# Substitutions in a minibinder against a YlbF family regulator

Our target is a YlbF family regulator from Actinomycetota.

Target sequence: MEDRFAEVIDRQLDLFEQQDRAFLRQLDEAERAYDEADREDAEEVYSRFQELVEHGTEALAEMRDSYASTLESDDADEYIAEFNQAVIDRMPRFGLEIEDA

Starting minibinder: MSAEERRRRRVREFRREFEEAVADLDFPYEILRALKRTYRRLFRETDADLNSDLRRVFLEVKAEALERAERKARERRR

Backbone model:
């Protein structure tokens, strides 16, 4: 698949990382807590971690869908596929569910 | 070995890694954590052209392992 929208997508993902640094720190902290949790805490800590992953995934999907809405139907489909692949390649924690978001 | 054969070999290795990580785990929280850790490690070791395959195998094993855990939970409630 060609990377027709690569420059736009790279800027979008760069912007996401720059504007949401505090969120990404919270996500990293929640991930460490889950990695270290014992059985007693694991479900609560997992829920916190998963909530942050879902929030980030939804934010990326909103960014994706907003830009896609400015494109013709065929171009929008191609852009969406390229965006989702970029998230899979660059942000694996958000990539797991981006296609369903 | 052809590129397709190398890809299929790597995909079988991904599946083996995930299945081994959860083989002795009965509870969803353990299964999800083991899969997440394995995915993180494999992602760092894997060429980018296999990222979609890695994601797919992760999701397949996750569904299978959680289904197995649910069956075991039902059996314990008898």
């Amino acid at each position: 698949m060609e990377d027709r929208f690569a420059e736009v997508i790279d800027r979008q993902l760069d912007l996401f990382e720059q504007q949401d640094r505090a969120f990404l720190r919270q996500l990293d902290e929640a991930e460490r807590a889950y990695d270290e949790a014992d059985r007693e805490d694991a479900e609560e800590v997992y829920s916190r971690f998963q909530e942050l992953v879902e929030h980030g995934t939804e934010a990326l999907a909103e960014m994706r869908d907003s830009y896609a809405s400015t494109l013709e139907s065929d171009d929008a489909d191609e852009y969406i596929a390229e965006f989702n692949q970029a998230v899979i390649d660059r942000m694996p924690r958000f990539g797991l569910e981006i296609e369903d978001a | 070995m052809s590129a397709e054969e190398r890809r299929r070999r790597r995909v079988r290795e991904f599946r083996r890694e995930f299945e081994e990580a959860v083989a002795d785990l009965d509870f969803p929280y353990e299964i999800l954590r083991a899969l997440k850790r394995t995915y993180r490690r494999l992602f760092r070791e894997t060429d980018a052209d296999l990222n979609s395959d890695l994601r797919r195998v992760f999701l397949e094993v996750k569904a299978e392992a959680l289904e197995r855990a649910e069956r075991k939970a039902r059996e314990r409630r008898r």

Every structure and binding effect here is a prediction; nothing has been measured.

## p.Lys36Phe + p.Tyr39Met + p.Phe43Tyr + p.Lys62Tyr

Binding-wise, this design is predicted to be severely impaired relative to the starting binder, our first reference. It finds no reliable docking position. In the reference, binder Lys36 forms salt bridges with target Glu31 and Asp35, binder Tyr39 and Phe43 cover target Pro92, and binder Lys62 only grazes the target. We cannot single out a culprit.

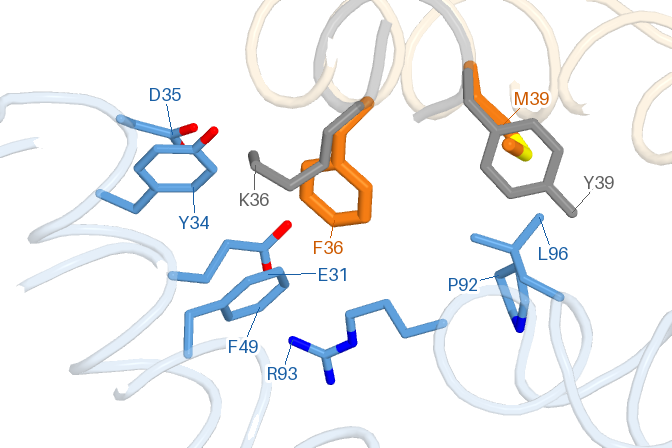
Here p.Lys36Phe and p.Tyr39Met are overlaid on the earlier pose near target Glu31, Asp35 and Pro92, with old side chains gray, new ones orange and target residues blue. Each close-up shows one of several predicted models, with close polar atoms joined by dashes; only those that persist from model to model count as bonds in the text.

## p.Tyr29Phe + p.Arg33Ser + p.Tyr39Phe + p.Asn51Glu

With these substitutions, predicted binding comes out far weaker than for the reference, again without a trustworthy pose. Binder Tyr29 gives up the hydroxyl available to bond with target Arg39, and serine is probably too short to replace binder Arg33 along target Tyr34. Binder Asn51, which hydrogen-bonds to target Asp89, becomes an acid that could repel it.

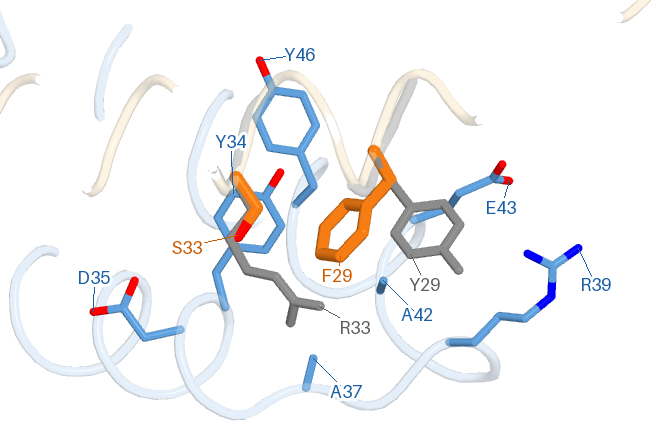
We see p.Tyr29Phe and p.Arg33Ser overlaid on the earlier pose near target Tyr34, Asp35 and Arg39.

## p.Phe27Tyr + p.Tyr29Val + p.Leu32Met + p.Leu59Tyr

In this design, modelled recognition of the target is much poorer. Locally, things look reasonable: the binder's Tyr27, Met32 and Tyr59 meet target Arg39, Tyr46 and Leu96, respectively. But binder Val29 trades target Arg39 for Glu43 and Tyr46, and binder Lys36 loses its salt bridges, suggesting that the second helix sits differently.

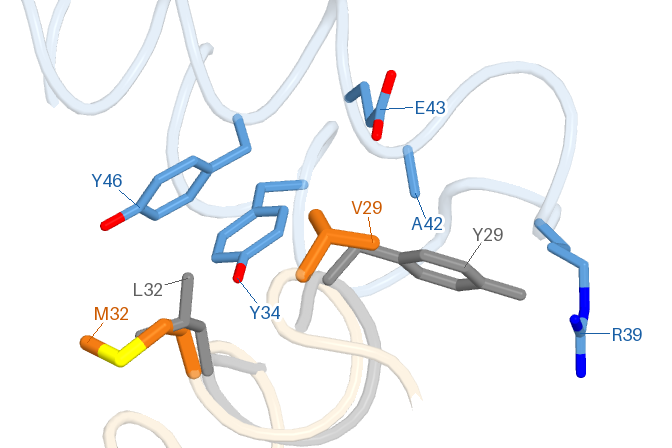
This view shows p.Tyr29Val and p.Leu32Met near target Arg39, Glu43 and Tyr46.

## p.Arg55Ser

The predicted interface after p.Arg55Ser is far less stable, and no dependable pose emerges. From the binder's third helix, Arg55 lies against target Ile88 and Leu96, hydrogen-bonds to the backbone of Gly95 and Leu96, and pairs with Glu99. Serine has neither the reach nor the charge, so we have probably removed an anchor.

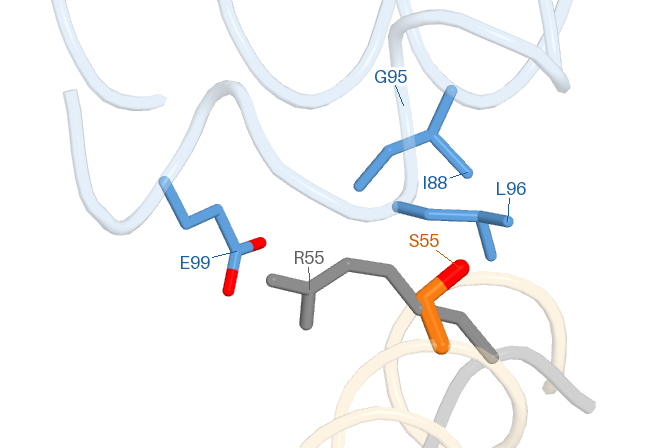
Here is p.Arg55Ser among target Ile88, Gly95, Leu96 and Glu99.

## p.Leu59His

As far as predicted binding goes, p.Leu59His is strongly detrimental. Binder Leu59 only brushes target Leu96 and Glu97, whereas histidine bonds to the backbone of that leucine. Meanwhile, binder Tyr29 and Arg33 lose hydrogen bonds involving target Tyr34. The local gain may come at the expense of fit elsewhere.

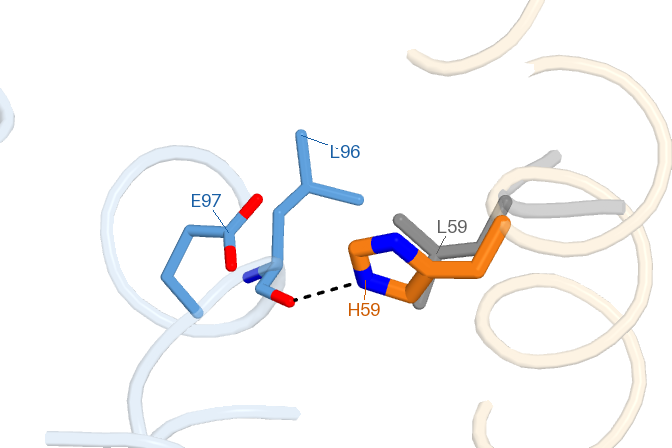
We see p.Leu59His beside target Leu96 and Glu97.

## p.Arg37Lys + p.Arg40Ala + p.Ala48Leu + p.Leu59Arg

Binding-wise, this design is predicted to be impaired. Binder Arg59 gains salt bridges to target Glu97 and Asp100, and binder Leu48 reaches target Asp89. However, binder Lys37 lacks the old salt bridge to target Asp35, and Ala40 abandons those to target Glu31 and Asp35. Perhaps the losses along that acidic patch outweigh the gains.

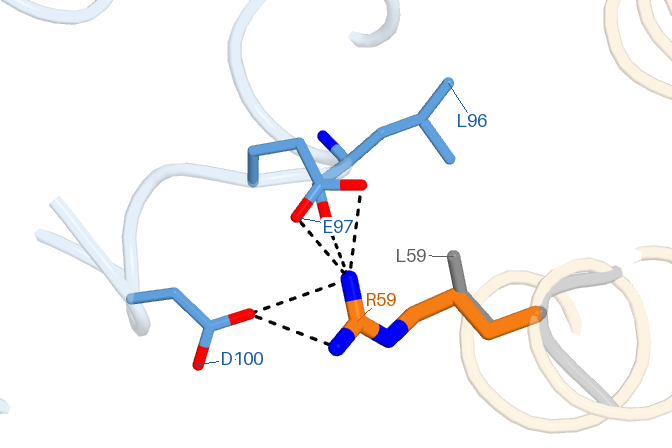
This view shows p.Leu59Arg near target Leu96, Glu97 and Asp100.

## p.Tyr39Leu

With p.Tyr39Leu, computed binding comes out far weaker than for the reference, with no convincing pose. Binder Tyr39 rests against target Pro92 and Leu96. Leucine is hydrophobic too, so greasiness alone seems insufficient; the broad, flat tyrosine side chain may be what fits.

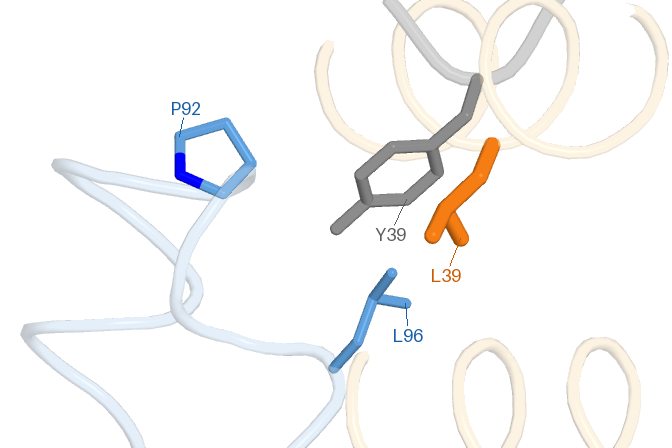
Here is p.Tyr39Leu beside target Pro92 and Leu96.

## p.Leu32Ala + p.Arg33Phe + p.Tyr39Gln + p.Ala48Ser

In this design, predicted recognition is much poorer, and the docking is unresolved. Binder Leu32, which touches target Tyr46, shrinks; Arg33 loses the polar group it offers the target backbone; and peripheral Ala48 turns polar. Since replacing binder Tyr39 alone has just proved costly, that position could account for the result, leaving the others unjudged.

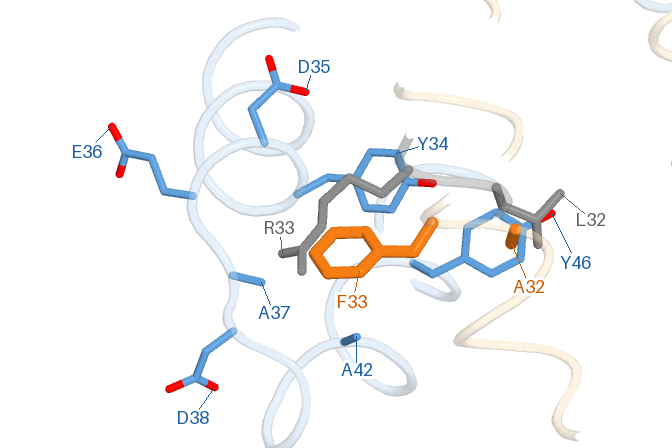
We see p.Arg33Phe and p.Leu32Ala near target Tyr34, Asp35 and Tyr46.

## p.Tyr29Pro

The modelled interface after p.Tyr29Pro is far less stable, with no credible pose. Binder Tyr29 contacts target Arg39 and Ala42, while its backbone bonds to target Tyr34. Proline removes the aromatic ring and the backbone NH and constrains the helix, any of which could matter.

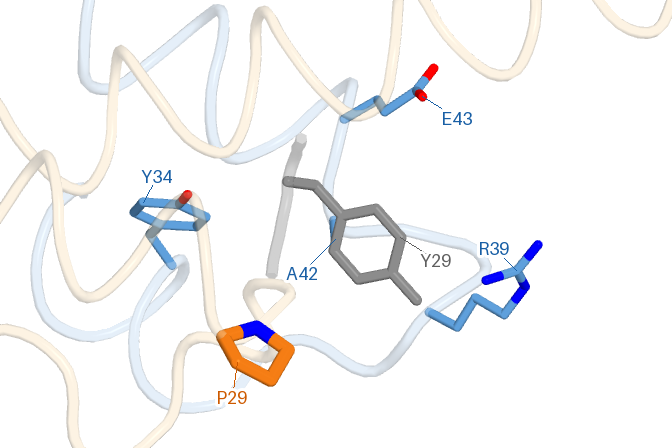
Here p.Tyr29Pro is overlaid on the earlier pose near target Tyr34, Arg39 and Ala42.

## p.Tyr29Leu

For predicted binding, p.Tyr29Leu is strongly detrimental. Binder Leu29 keeps the backbone bond to target Tyr34 but exchanges target Arg39 and Ala42 for Glu43 and Tyr46. As in the valine design, binder Lys36 loses its salt bridges. An aromatic ring at position 29 may seat this helix better.

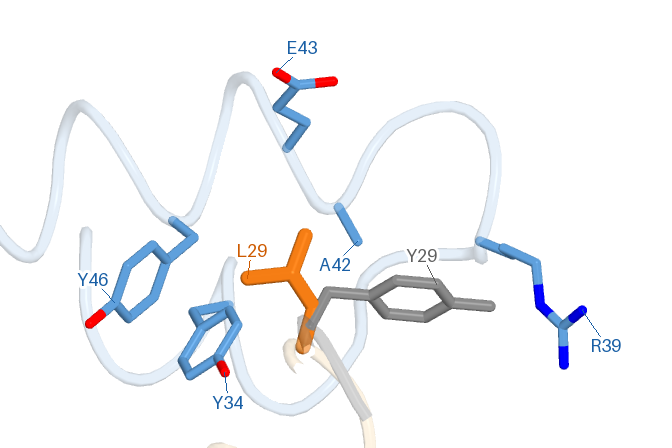
This view shows p.Tyr29Leu near target Tyr34, Glu43 and Tyr46.

## p.Arg37Leu

Binding-wise, the p.Arg37Leu design is predicted to be severely impaired. Binder Arg37 engages both the carboxylate and the backbone of target Asp35, whereas leucine hardly reaches that residue. This acidic spot appears to want a long, positively charged partner.

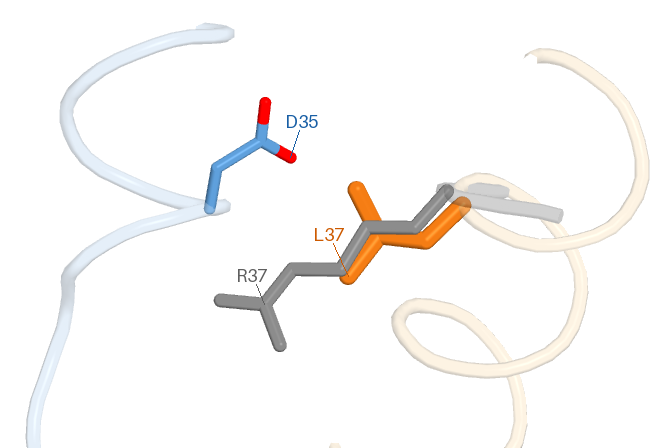
Here is p.Arg37Leu beside target Asp35.

## p.Ser52Asn

With p.Ser52Asn, predicted binding comes out weaker than for the reference. The hydrogen bond to target Gln85 survives, but nearby binder Arg55 lies less snugly against target Glu99, and binder Tyr29 loses its bond to target Arg39. Extra bulk may disturb the fit, though the contacts offer no firm explanation.

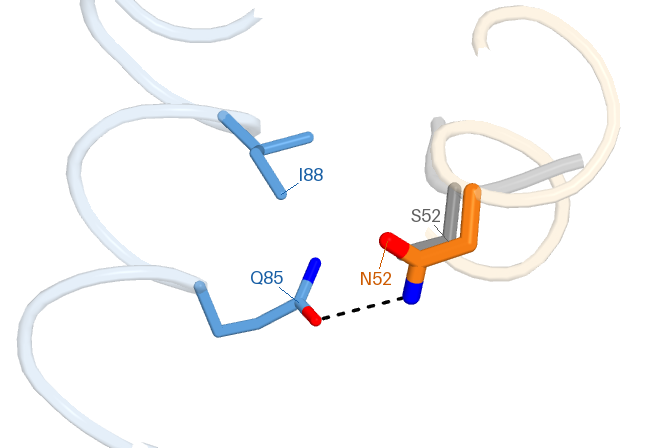
We see p.Ser52Asn near target Gln85 and Ile88.

## p.Phe27His

In the p.Phe27His design, predicted recognition is better, and this becomes the reference. In a binder loop, Phe27 only skims target Arg39; histidine settles against it, and binder Glu30 gains a salt bridge to it. Binder Tyr29 leaves that arginine for target Glu43 and Tyr46, so its old hydrogen bond seems dispensable. The smaller, more polar ring at position 27 may suit this charged edge.

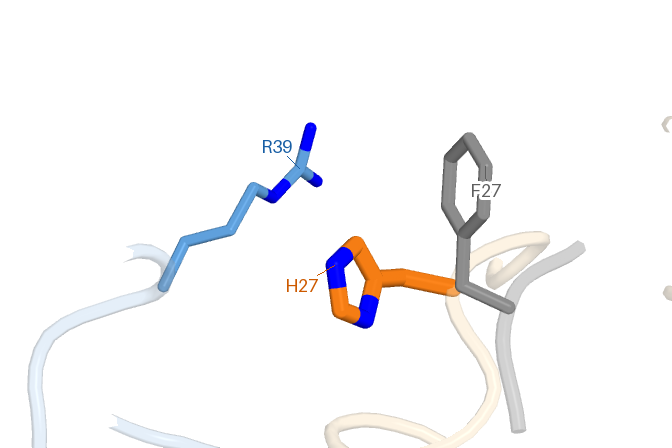
This view shows p.Phe27His beside target Arg39.

## p.Tyr29Phe + p.Arg33Phe + p.Lys36Tyr + p.Arg40Met

The interface after these substitutions is predicted to be more stable, and all four join His27 in the new reference. Binder Phe29 and Phe33 now both lie against target Tyr34 and Tyr46, with Phe33 also reaching Phe49. Binder Tyr36 hydrogen-bonds to target Glu31 and touches Phe49 and Arg93, while binder Met40 meets target Pro92 and Arg93.

The salt bridges from binder positions 36 and 40 disappear, as does His27's contact with target Arg39, but binder Arg37 now pairs with target Glu31 as well as Asp35, and binder Lys62 with target Glu97. Covering the target's aromatic patch plausibly repays the losses, although no single substitution can take the credit. Notice that both phenylalanines appear in earlier, poorer designs, each of which also replaces binder Tyr39.

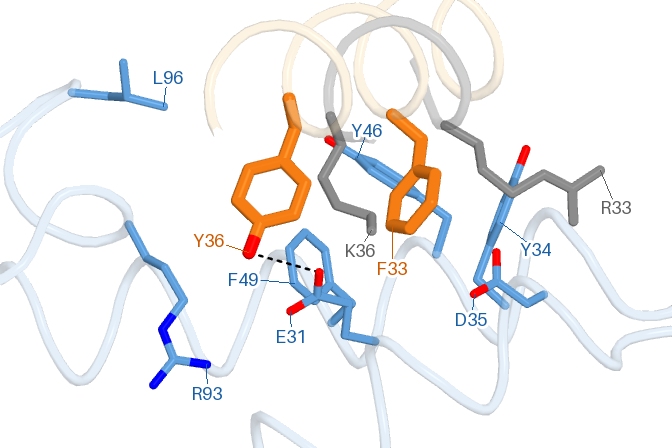
Here are p.Arg33Phe and p.Lys36Tyr among target Glu31, Tyr34, Tyr46, Phe49 and Arg93.

## p.Phe43His

As far as predicted binding goes, p.Phe43His is about neutral, and we keep the reference. Like phenylalanine, binder His43 rests against target Pro92, but it swaps packing against target Asp89 for hydrogen bonds to the backbone of Ile88 and Asp89. The exchange appears roughly even.

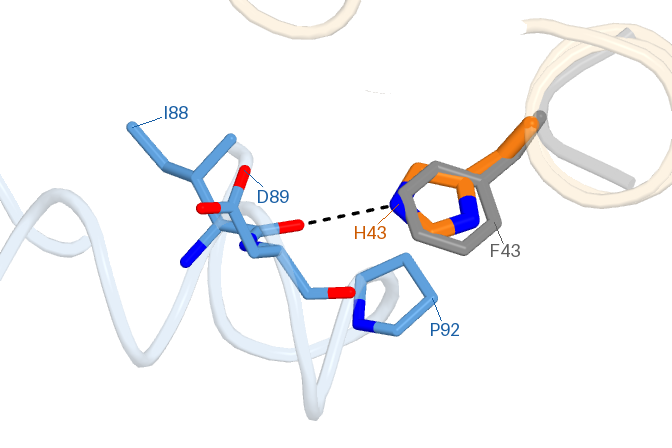
We see p.Phe43His near target Ile88, Asp89 and Pro92.

## p.Phe29Met + p.Arg37Gln + p.Phe43Leu + p.Leu59Phe

Binding-wise, this design is predicted to be severely impaired. The pose shifts: binder Met29 makes no lasting contact, Gln37 lacks the salt bridges, and Phe33 leaves target Phe49. Binder Leu43 still touches target Pro92, and binder Phe59 meets target Leu96, but these apparently cannot compensate.

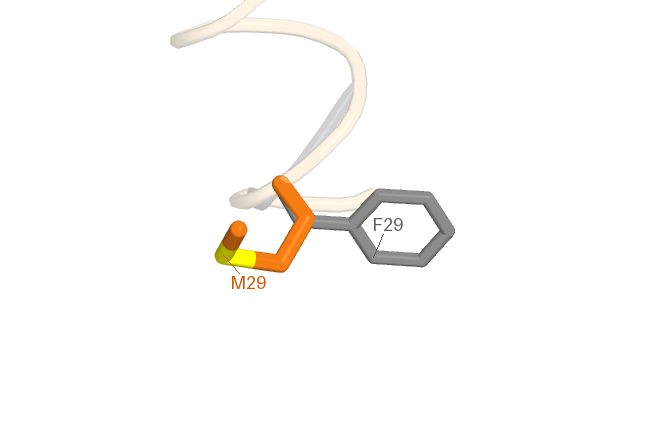
This view shows p.Phe29Met with the old binder overlaid on the new pose, and no target residue close enough to draw.

## p.Phe29Lys + p.Tyr36Lys + p.Arg55Phe + p.Leu59Met

With these substitutions, predicted binding comes out far weaker than for the reference, and no reliable pose remains. Lysines replace binder rings that cover the target's aromatic patch, and phenylalanine cannot reproduce binder Arg55's backbone bonds or its pairing with target Glu99. Either could suffice; we cannot separate them from the change at peripheral position 59.

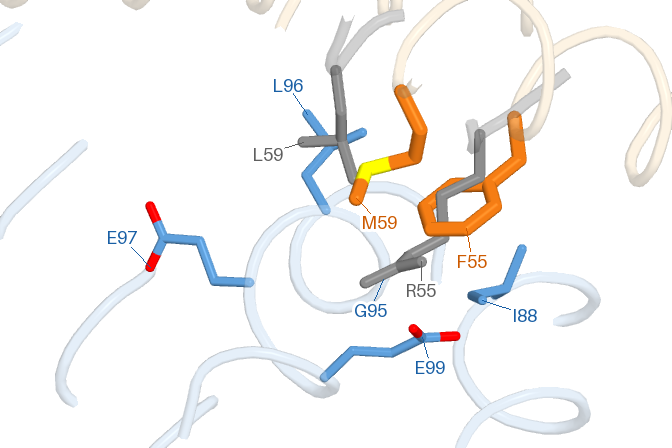
Here are p.Arg55Phe and p.Leu59Met near target Leu96, Glu97 and Glu99.

## What the predictions favor

The best design carries p.Phe27His + p.Tyr29Phe + p.Arg33Phe + p.Lys36Tyr + p.Arg40Met. It is predicted to bind better than the start, through a confidently modelled interface.

Final minibinder: MSAEERRRRRVREFRREFEEAVADLDHPFEILFALYRTYMRLFRETDADLNSDLRRVFLEVKAEALERAERKARERRR

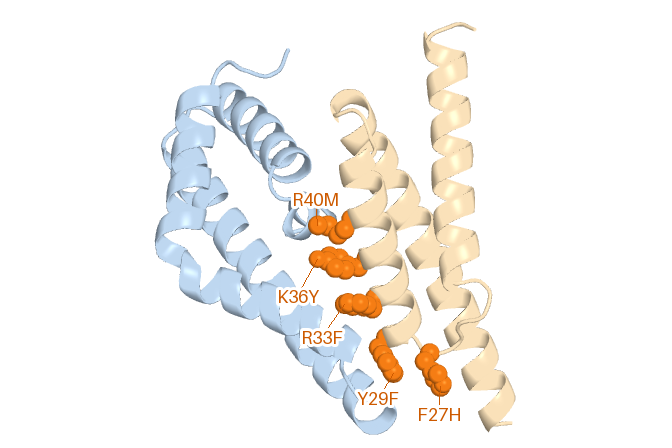
The whole final complex has the target in pale blue, the binder in pale orange, and side chains that differ from the start as orange spheres.

The predictions favor aromatic rings at binder positions 29, 33 and 36, alongside Leu32, over target Tyr34, Tyr46 and Phe49. Around target Pro92, they favor binder Tyr39, Met40 and either phenylalanine or histidine at 43, with binder Tyr39 and Phe58 covering target Leu96. The support for Phe33, Tyr36 and Met40 comes as a package.

Around this core, they favor binder Arg37 facing target Glu31 and Asp35, and binder Arg55 reaching target Glu99 and the nearby backbone. Small polar residues complete the picture: binder Asn51 and Ser52 toward target Asp89 and Gln85, and histidine in the binder loop at 27.

They discourage replacing binder Tyr39, Arg37 or Arg55, putting a nonaromatic residue at 29, or enlarging Ser52. They also discourage chasing contacts at binder position 59, where every design with a replacement fares worse, even when it gains a hydrogen bond.